Changing an antibody's interface with a bacterial phosphoesterase

The target was a bacterial phosphoesterase, possibly a single domain of the protein. Its site combined loops, strands and a helix, with both acidic and hydrophobic side chains.

Target sequence: MKIGVLSDTHLHSLDAGSKLASKLLNGPFTDVDVILHAGDCVFTDLENCFYPIPWYGVRGNMDVGQATLPVSRVLDLGGKKIGMIHGWGSGCDIETHVLDYFADCHLDVLIFGHSHRPVCRQLNNMLLLNPGSPTDRRSAPYHTVALLNIESDAVTAEIIRIDNRVTSKHYEKG

Starting antibody Fv: VH: EVQLQQSGADLVKPGASVKLSCTASGFSITEHRMHWVKQRPEQGLEWIGRIRTRTGEKKYDPKFQGKATITTDTSSNTAYLQLSSLTSEDTAVYYCASMYVLLGYAMDYWGQGTSVTVSS VL: DIQMTQSPASLSASVGETVTITCRASGNIYMYLAWYQQKQGKSPQLLVYSAENLADGVPSRFSGSGSGTQYSLKINSLQPEDFGSYYCQHLAKYPLTFGGGTKLEIK

Numbering runs sequentially along each chain. Antibody residues and mutations are labeled heavy-chain or light-chain, and all other residues are the target's. Every structure and every effect on binding here was computed, not measured.

At the start, heavy-chain R33, R50 and R52 faced target D100 and D104, while heavy-chain Y105 lay against W88 and Y101. The light-chain loops covered W88 and the region from R59 to V71. Each variant was made from the baseline, the best design up to that point, and compared with it.

Heavy-chain R52K with light-chain Y30R seemed, in the prediction, to hurt binding greatly. The arginine had formed a salt bridge with target D104 and a hydrogen bond to the A103 backbone, and the tyrosine had rested on N61, W88, G89 and H114. The variant could not be placed reliably on the target, so its contacts were unknown and neither mutation could be singled out.

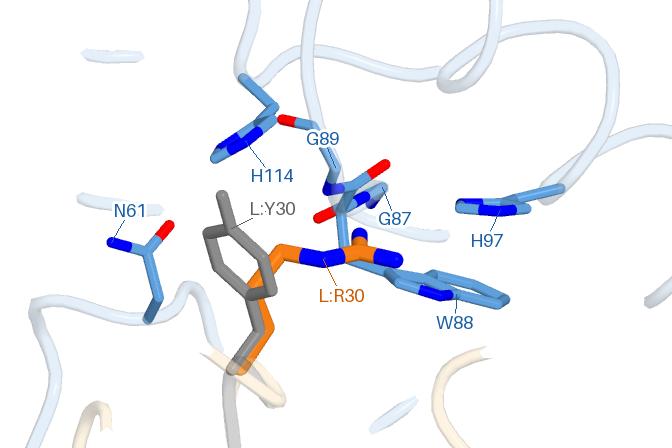
Light-chain Y30R is overlaid on the baseline pose near target N61, W88 and H114, with the old side chain gray, the new one orange and target residues blue. These views use one predicted model apiece and draw its polar contacts as dashes; only those that persist from model to model count as bonds in the text.

Relative to the baseline, light-chain K93D strengthened the predicted association and was carried forward. Both side chains only grazed target H97, while heavy-chain R52 gained packing against A103. Aspartate may suit a neighboring histidine better than lysine does, but the contacts offered no clear explanation.

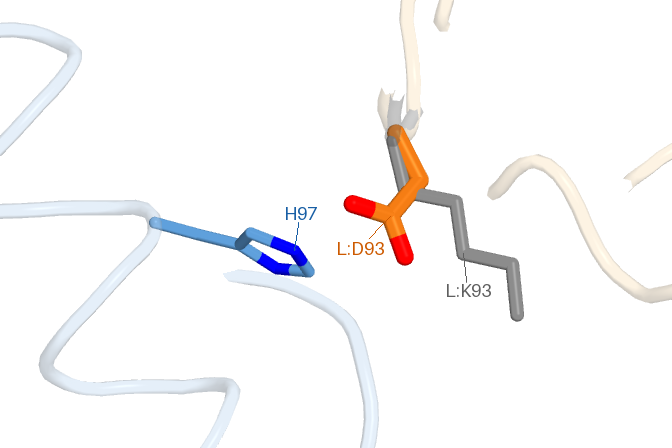
Light-chain K93D is shown with target H97.

The variant with heavy-chain R33S and light-chain Y32F was predicted to bind far worse and was dropped. The arginine had bridged target D100 and D104, and the tyrosine had covered V71 and W88. No dependable pose emerged, though a short, neutral serine could not be expected to replace those salt bridges.

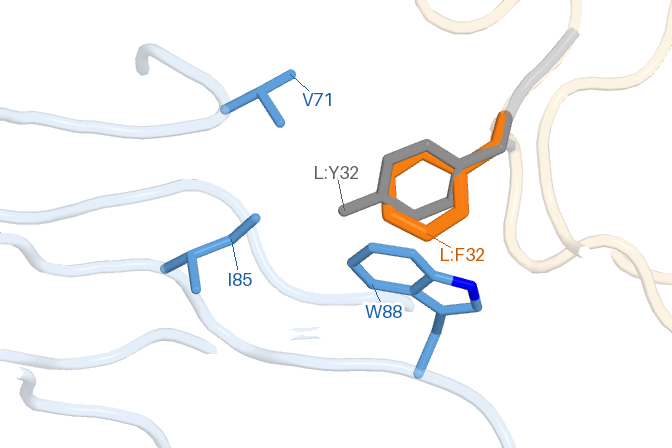
Light-chain Y32F is overlaid on the baseline pose beside target V71, I85 and W88.

For light-chain Y32F alone, computed binding was on par with the baseline, which stayed unchanged. The ring still met target W88 but lost V71. The hydroxyl thus appeared dispensable, pointing to heavy-chain R33S as the likely cause of the preceding loss.

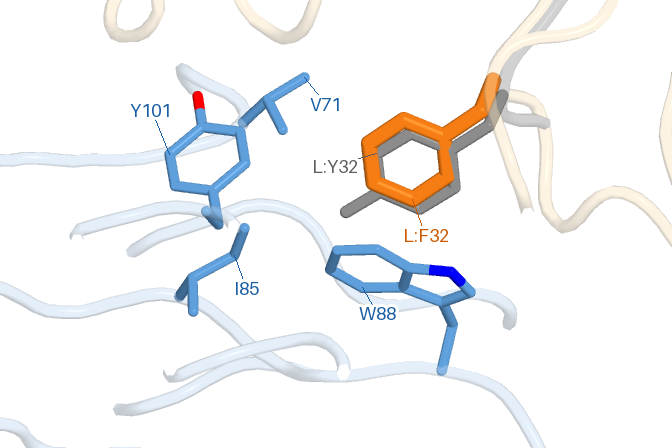
Light-chain Y32F is shown among target V71, I85, W88 and Y101.

Light-chain M31L, Y32F and A51V together seemed to help modeled binding and entered the baseline. Where methionine had only brushed the target, leucine settled against R59, G60 and N61. The phenylalanine covered V71 and W88, and neither alanine nor valine made a lasting contact. Light-chain E52 traded its R59 salt bridge for packing on G65 and A67. A snugger leucine fit is plausible, but that mutation was not tested alone.

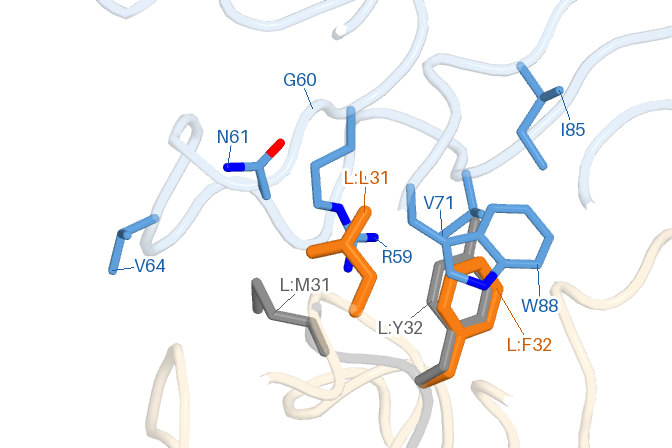
Light-chain M31L and Y32F are shown with target R59, G60, N61, V71 and W88.

Compared with this baseline, heavy-chain R50N and Y105H sharply weakened the predicted association. Asparagine gave up the salt bridge to target D100. Histidine still lay on W88 and Y101 but lacked the tyrosine's hydrogen bonds to D100 and the Y101 backbone. Heavy-chain R52 picked up salt bridges as heavy-chain R33 lost bonds, apparently without repairing the polar network.

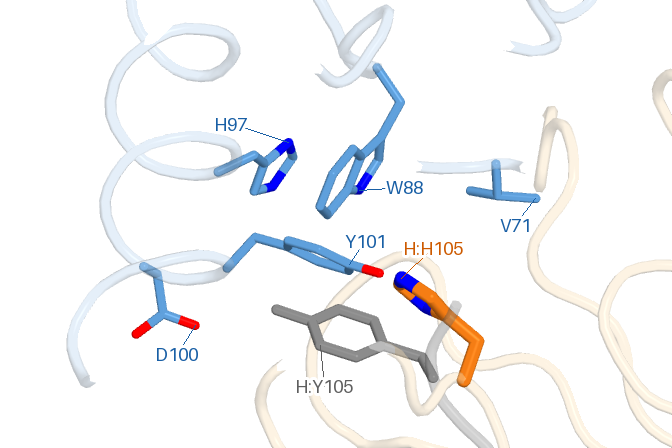
Heavy-chain Y105H is shown near target W88, D100 and Y101.

The light-chain Y30W and E52N variant was expected to bind worse and was set aside. Tryptophan touched the same target residues as tyrosine, so its larger ring reached nothing new. Asparagine bonded to the V64 backbone instead of G65 and no longer rested on G65 or A67. Light-chain F32 also lost V71, so looser packing may have contributed.

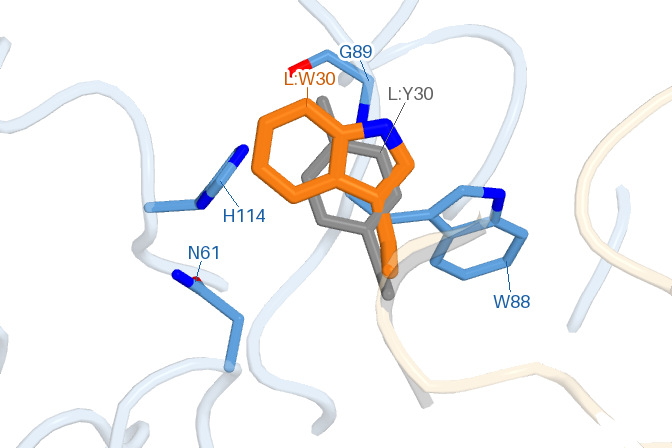
Light-chain Y30W is shown with target N61, W88, G89 and H114.

With heavy-chain Y105H and light-chain Y30H and L31Q, modeled binding was far weaker than the baseline's. The heavy-chain histidine retained only packing on target Y101, the light-chain histidine only W88, and glutamine scarcely reached R59. Polar replacements seemed to cover the surface poorly, though the mutations' shares could not be separated.

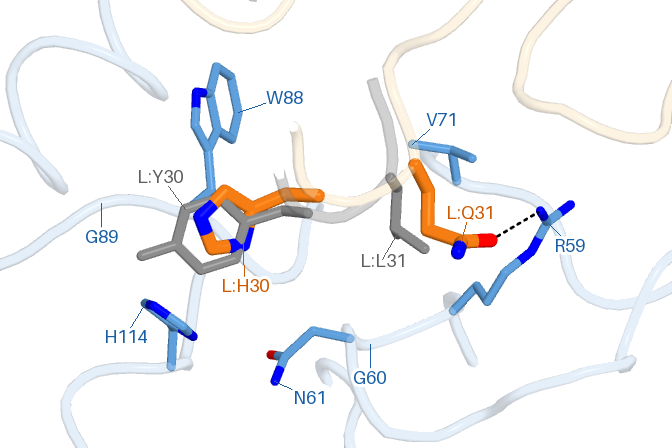
Light-chain Y30H and L31Q are shown near target R59, N61, W88 and H114.

Light-chain E52V with L91G appeared to improve predicted binding, and both joined the baseline. Valine kept the packing on target A67 but gave up the contacts with G65. Neither leucine nor glycine touched the target consistently. Elsewhere, heavy-chain R52 bonded to A103 and D104 and light-chain Y94 packed against D100, while some other contacts faded. Shedding a charge that had lost its salt bridge may have helped, as may a loop adjustment around the glycine.

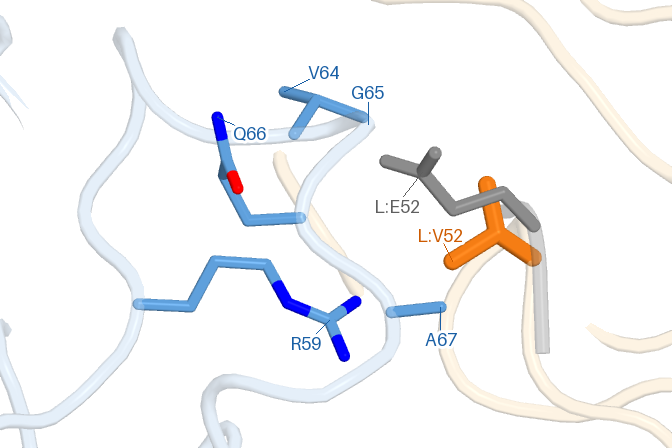
Light-chain E52V is shown beside target R59, V64, G65 and A67.

Against that baseline, heavy-chain L102G and G104L with light-chain F32V weakened the computed association. The new glycine lost target V74 but made a backbone hydrogen bond to Y101. The new leucine reached V71, W88 and Y101, where glycine had hardly touched, while valine kept W88 and lost V71. Moving hydrophobic bulk between loops apparently did not compensate for what was removed.

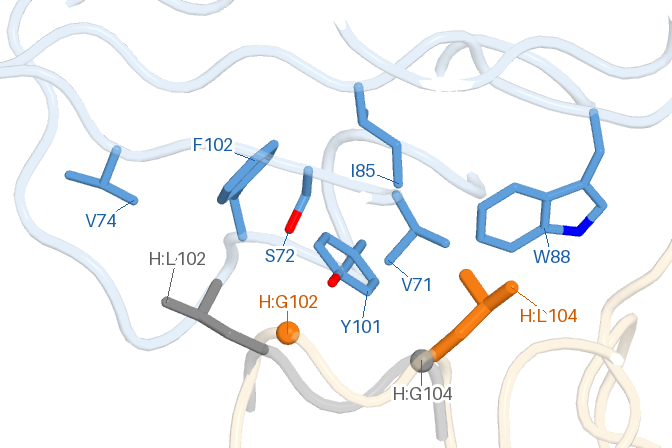
Heavy-chain L102G and G104L are shown with target V71, V74, W88 and Y101.

The light-chain F32S variant was predicted to bind worse and was discarded. Serine lost the ring's contacts with target V71 and W88 and made no stable replacements. As a lone mutation, it supported the inference that this hydrophobic patch favored a large side chain such as phenylalanine or tyrosine.

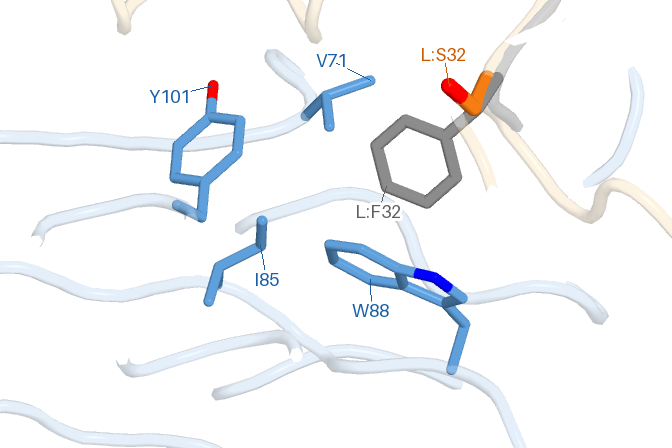
Light-chain F32S is shown near target V71, I85, W88 and Y101.

For light-chain Y30A, expected binding matched the baseline, and the tyrosine stayed. Alanine still touched target W88 but lost N61 and G89, including a hydrogen bond to the G89 backbone, while light-chain F32 gained Y101. Despite its broad contact, the tyrosine seemed nonessential, so its removal alone was unlikely to explain the earlier losses.

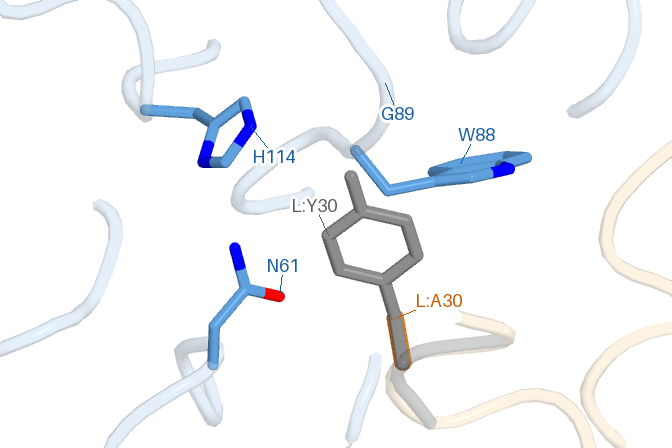
Light-chain Y30A is shown with target N61, W88, G89 and H114.

Light-chain A92S seemed neutral for modeled binding and was not adopted. Both residues hydrogen-bonded to target W88 through their backbone, which probably explained why adding a side-chain hydroxyl mattered little.

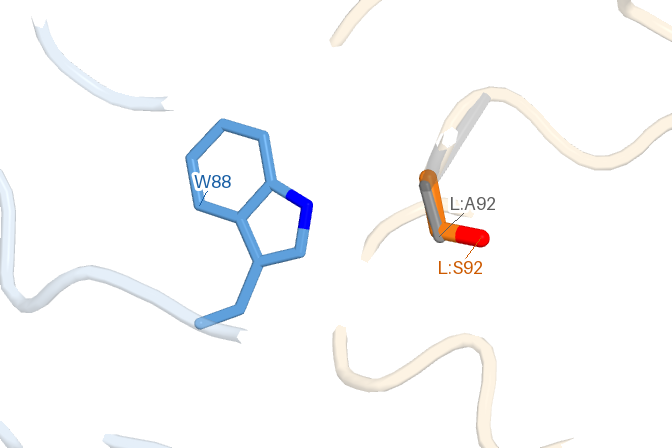
Light-chain A92S is shown beside target W88.

Relative to the baseline, heavy-chain L102V with light-chain A92G greatly weakened the predicted association. The shorter valine lost target V74 and only skimmed Y101. Glycine preserved the backbone bond to W88, but light-chain Y30 lost G89. Reduced reach and a more flexible loop were both possible causes, though these modest contact changes did not fully explain so large a drop.

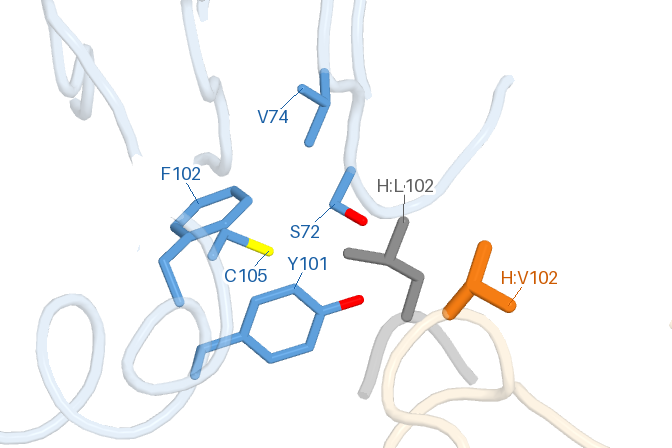
Heavy-chain L102V is shown near target V74, Y101 and F102.

The variant with heavy-chain R33L and Y105P and light-chain F32Y was computed to bind far worse and was rejected. Leucine lost the arginine's bonds to target D100, Y101 and D104, and proline lost all the tyrosine's contacts. Heavy-chain R52 and R54 formed substitute salt bridges, but light-chain Y94 left D100. The light-chain ring still covered V71 and W88, so the heavy-chain mutations were the likelier cause.

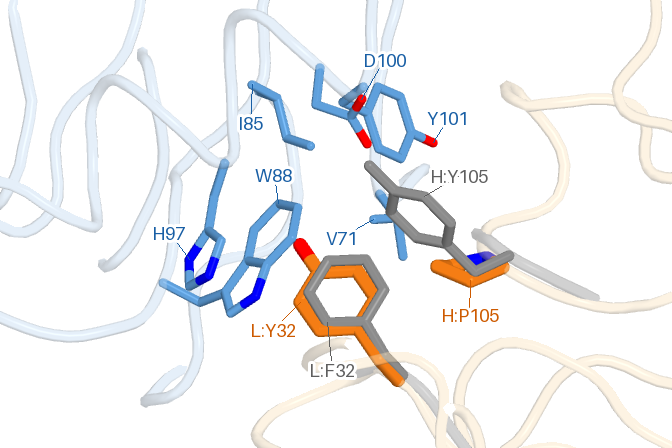
Light-chain F32Y and heavy-chain Y105P are shown with target V71, W88, D100 and Y101.

With heavy-chain R50N and Y105W and light-chain Y30S, predicted binding fell far below the baseline. Asparagine again lost the salt bridge to target D100. Tryptophan lay against D100 and Y101 but lacked the tyrosine's hydrogen bonds and W88 contact, and serine only grazed N61 and W88. Since light-chain Y30A had been tolerated, disruption around D100 seemed the better explanation.

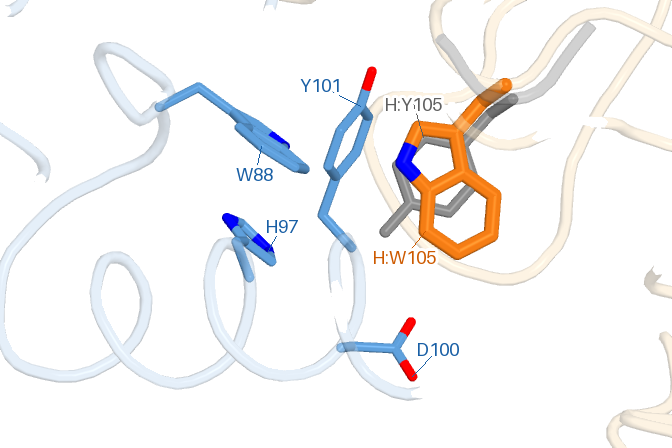
Heavy-chain Y105W is shown near target W88, H97, D100 and Y101.

Heavy-chain R52T and V101I with light-chain V51T appeared to hurt computed binding and were not kept. The heavy-chain threonine lost the salt bridge to target D104 and the bond to the A103 backbone, while the light-chain threonine lost the packing valine had acquired on V64. Isoleucine improved on valine's glancing contacts, packing on D104 and C105 and forming a backbone bond to Y101, but this apparently did not offset the losses.

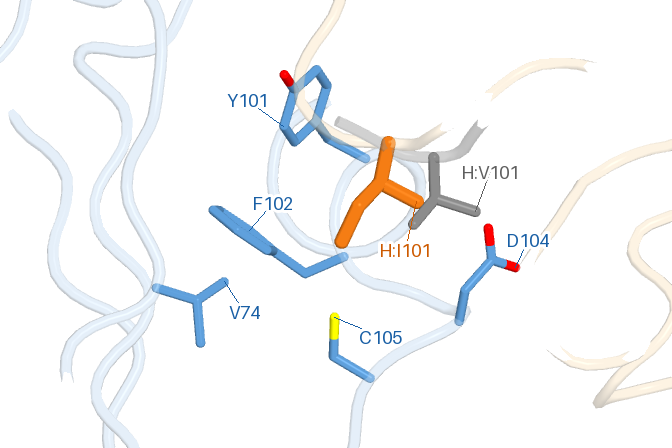
Heavy-chain V101I is shown with target Y101, D104 and C105.

The best design carried light-chain M31L, Y32F, A51V, E52V, L91G and K93D, with the heavy chain unchanged. It was predicted to bind far better than the start, through a confidently modeled interface in which light-chain D93 now hydrogen-bonded to target H97.

Final antibody Fv: VH: EVQLQQSGADLVKPGASVKLSCTASGFSITEHRMHWVKQRPEQGLEWIGRIRTRTGEKKYDPKFQGKATITTDTSSNTAYLQLSSLTSEDTAVYYCASMYVLLGYAMDYWGQGTSVTVSS VL: DIQMTQSPASLSASVGETVTITCRASGNIYLFLAWYQQKQGKSPQLLVYSVVNLADGVPSRFSGSGSGTQYSLKINSLQPEDFGSYYCQHGADYPLTFGGGTKLEIK

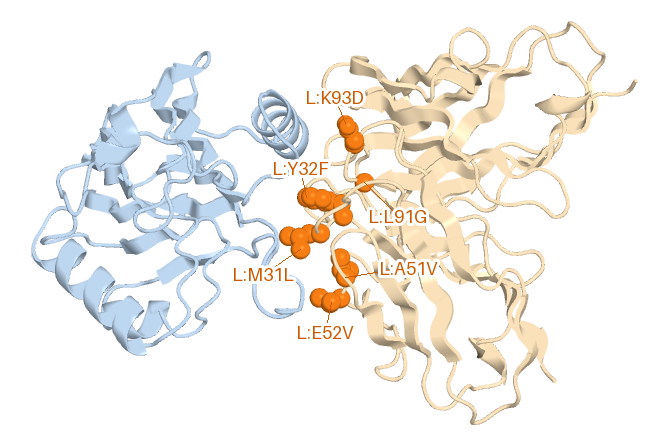
The final complex is shown with the target pale blue, the antibody pale orange and side chains that differ from the start as orange spheres.

The predictions favored arginines at heavy-chain 33, 50 and 52 facing target D100 and D104, with tyrosine at heavy-chain 105 supplying both packing and hydrogen bonds. Every variant that replaced one of these fared worse, although each included other mutations. They also favored leucine at heavy-chain 102 to reach V74, and an aromatic ring at light-chain 32 over V71 and W88.

The preferred light chain placed aliphatic side chains at 31, 51 and 52 along the R59 to V71 region, glycine at 91, and aspartate rather than lysine at 93. Light-chain 30 tolerated alanine and light-chain 92 tolerated serine, without predicted gain. The changes to avoid were those that stripped positive charge or hydrogen bonds from the target's acidic patch, or shrank the side chains covering V71, V74 and W88 from light-chain 32 and heavy-chain 102.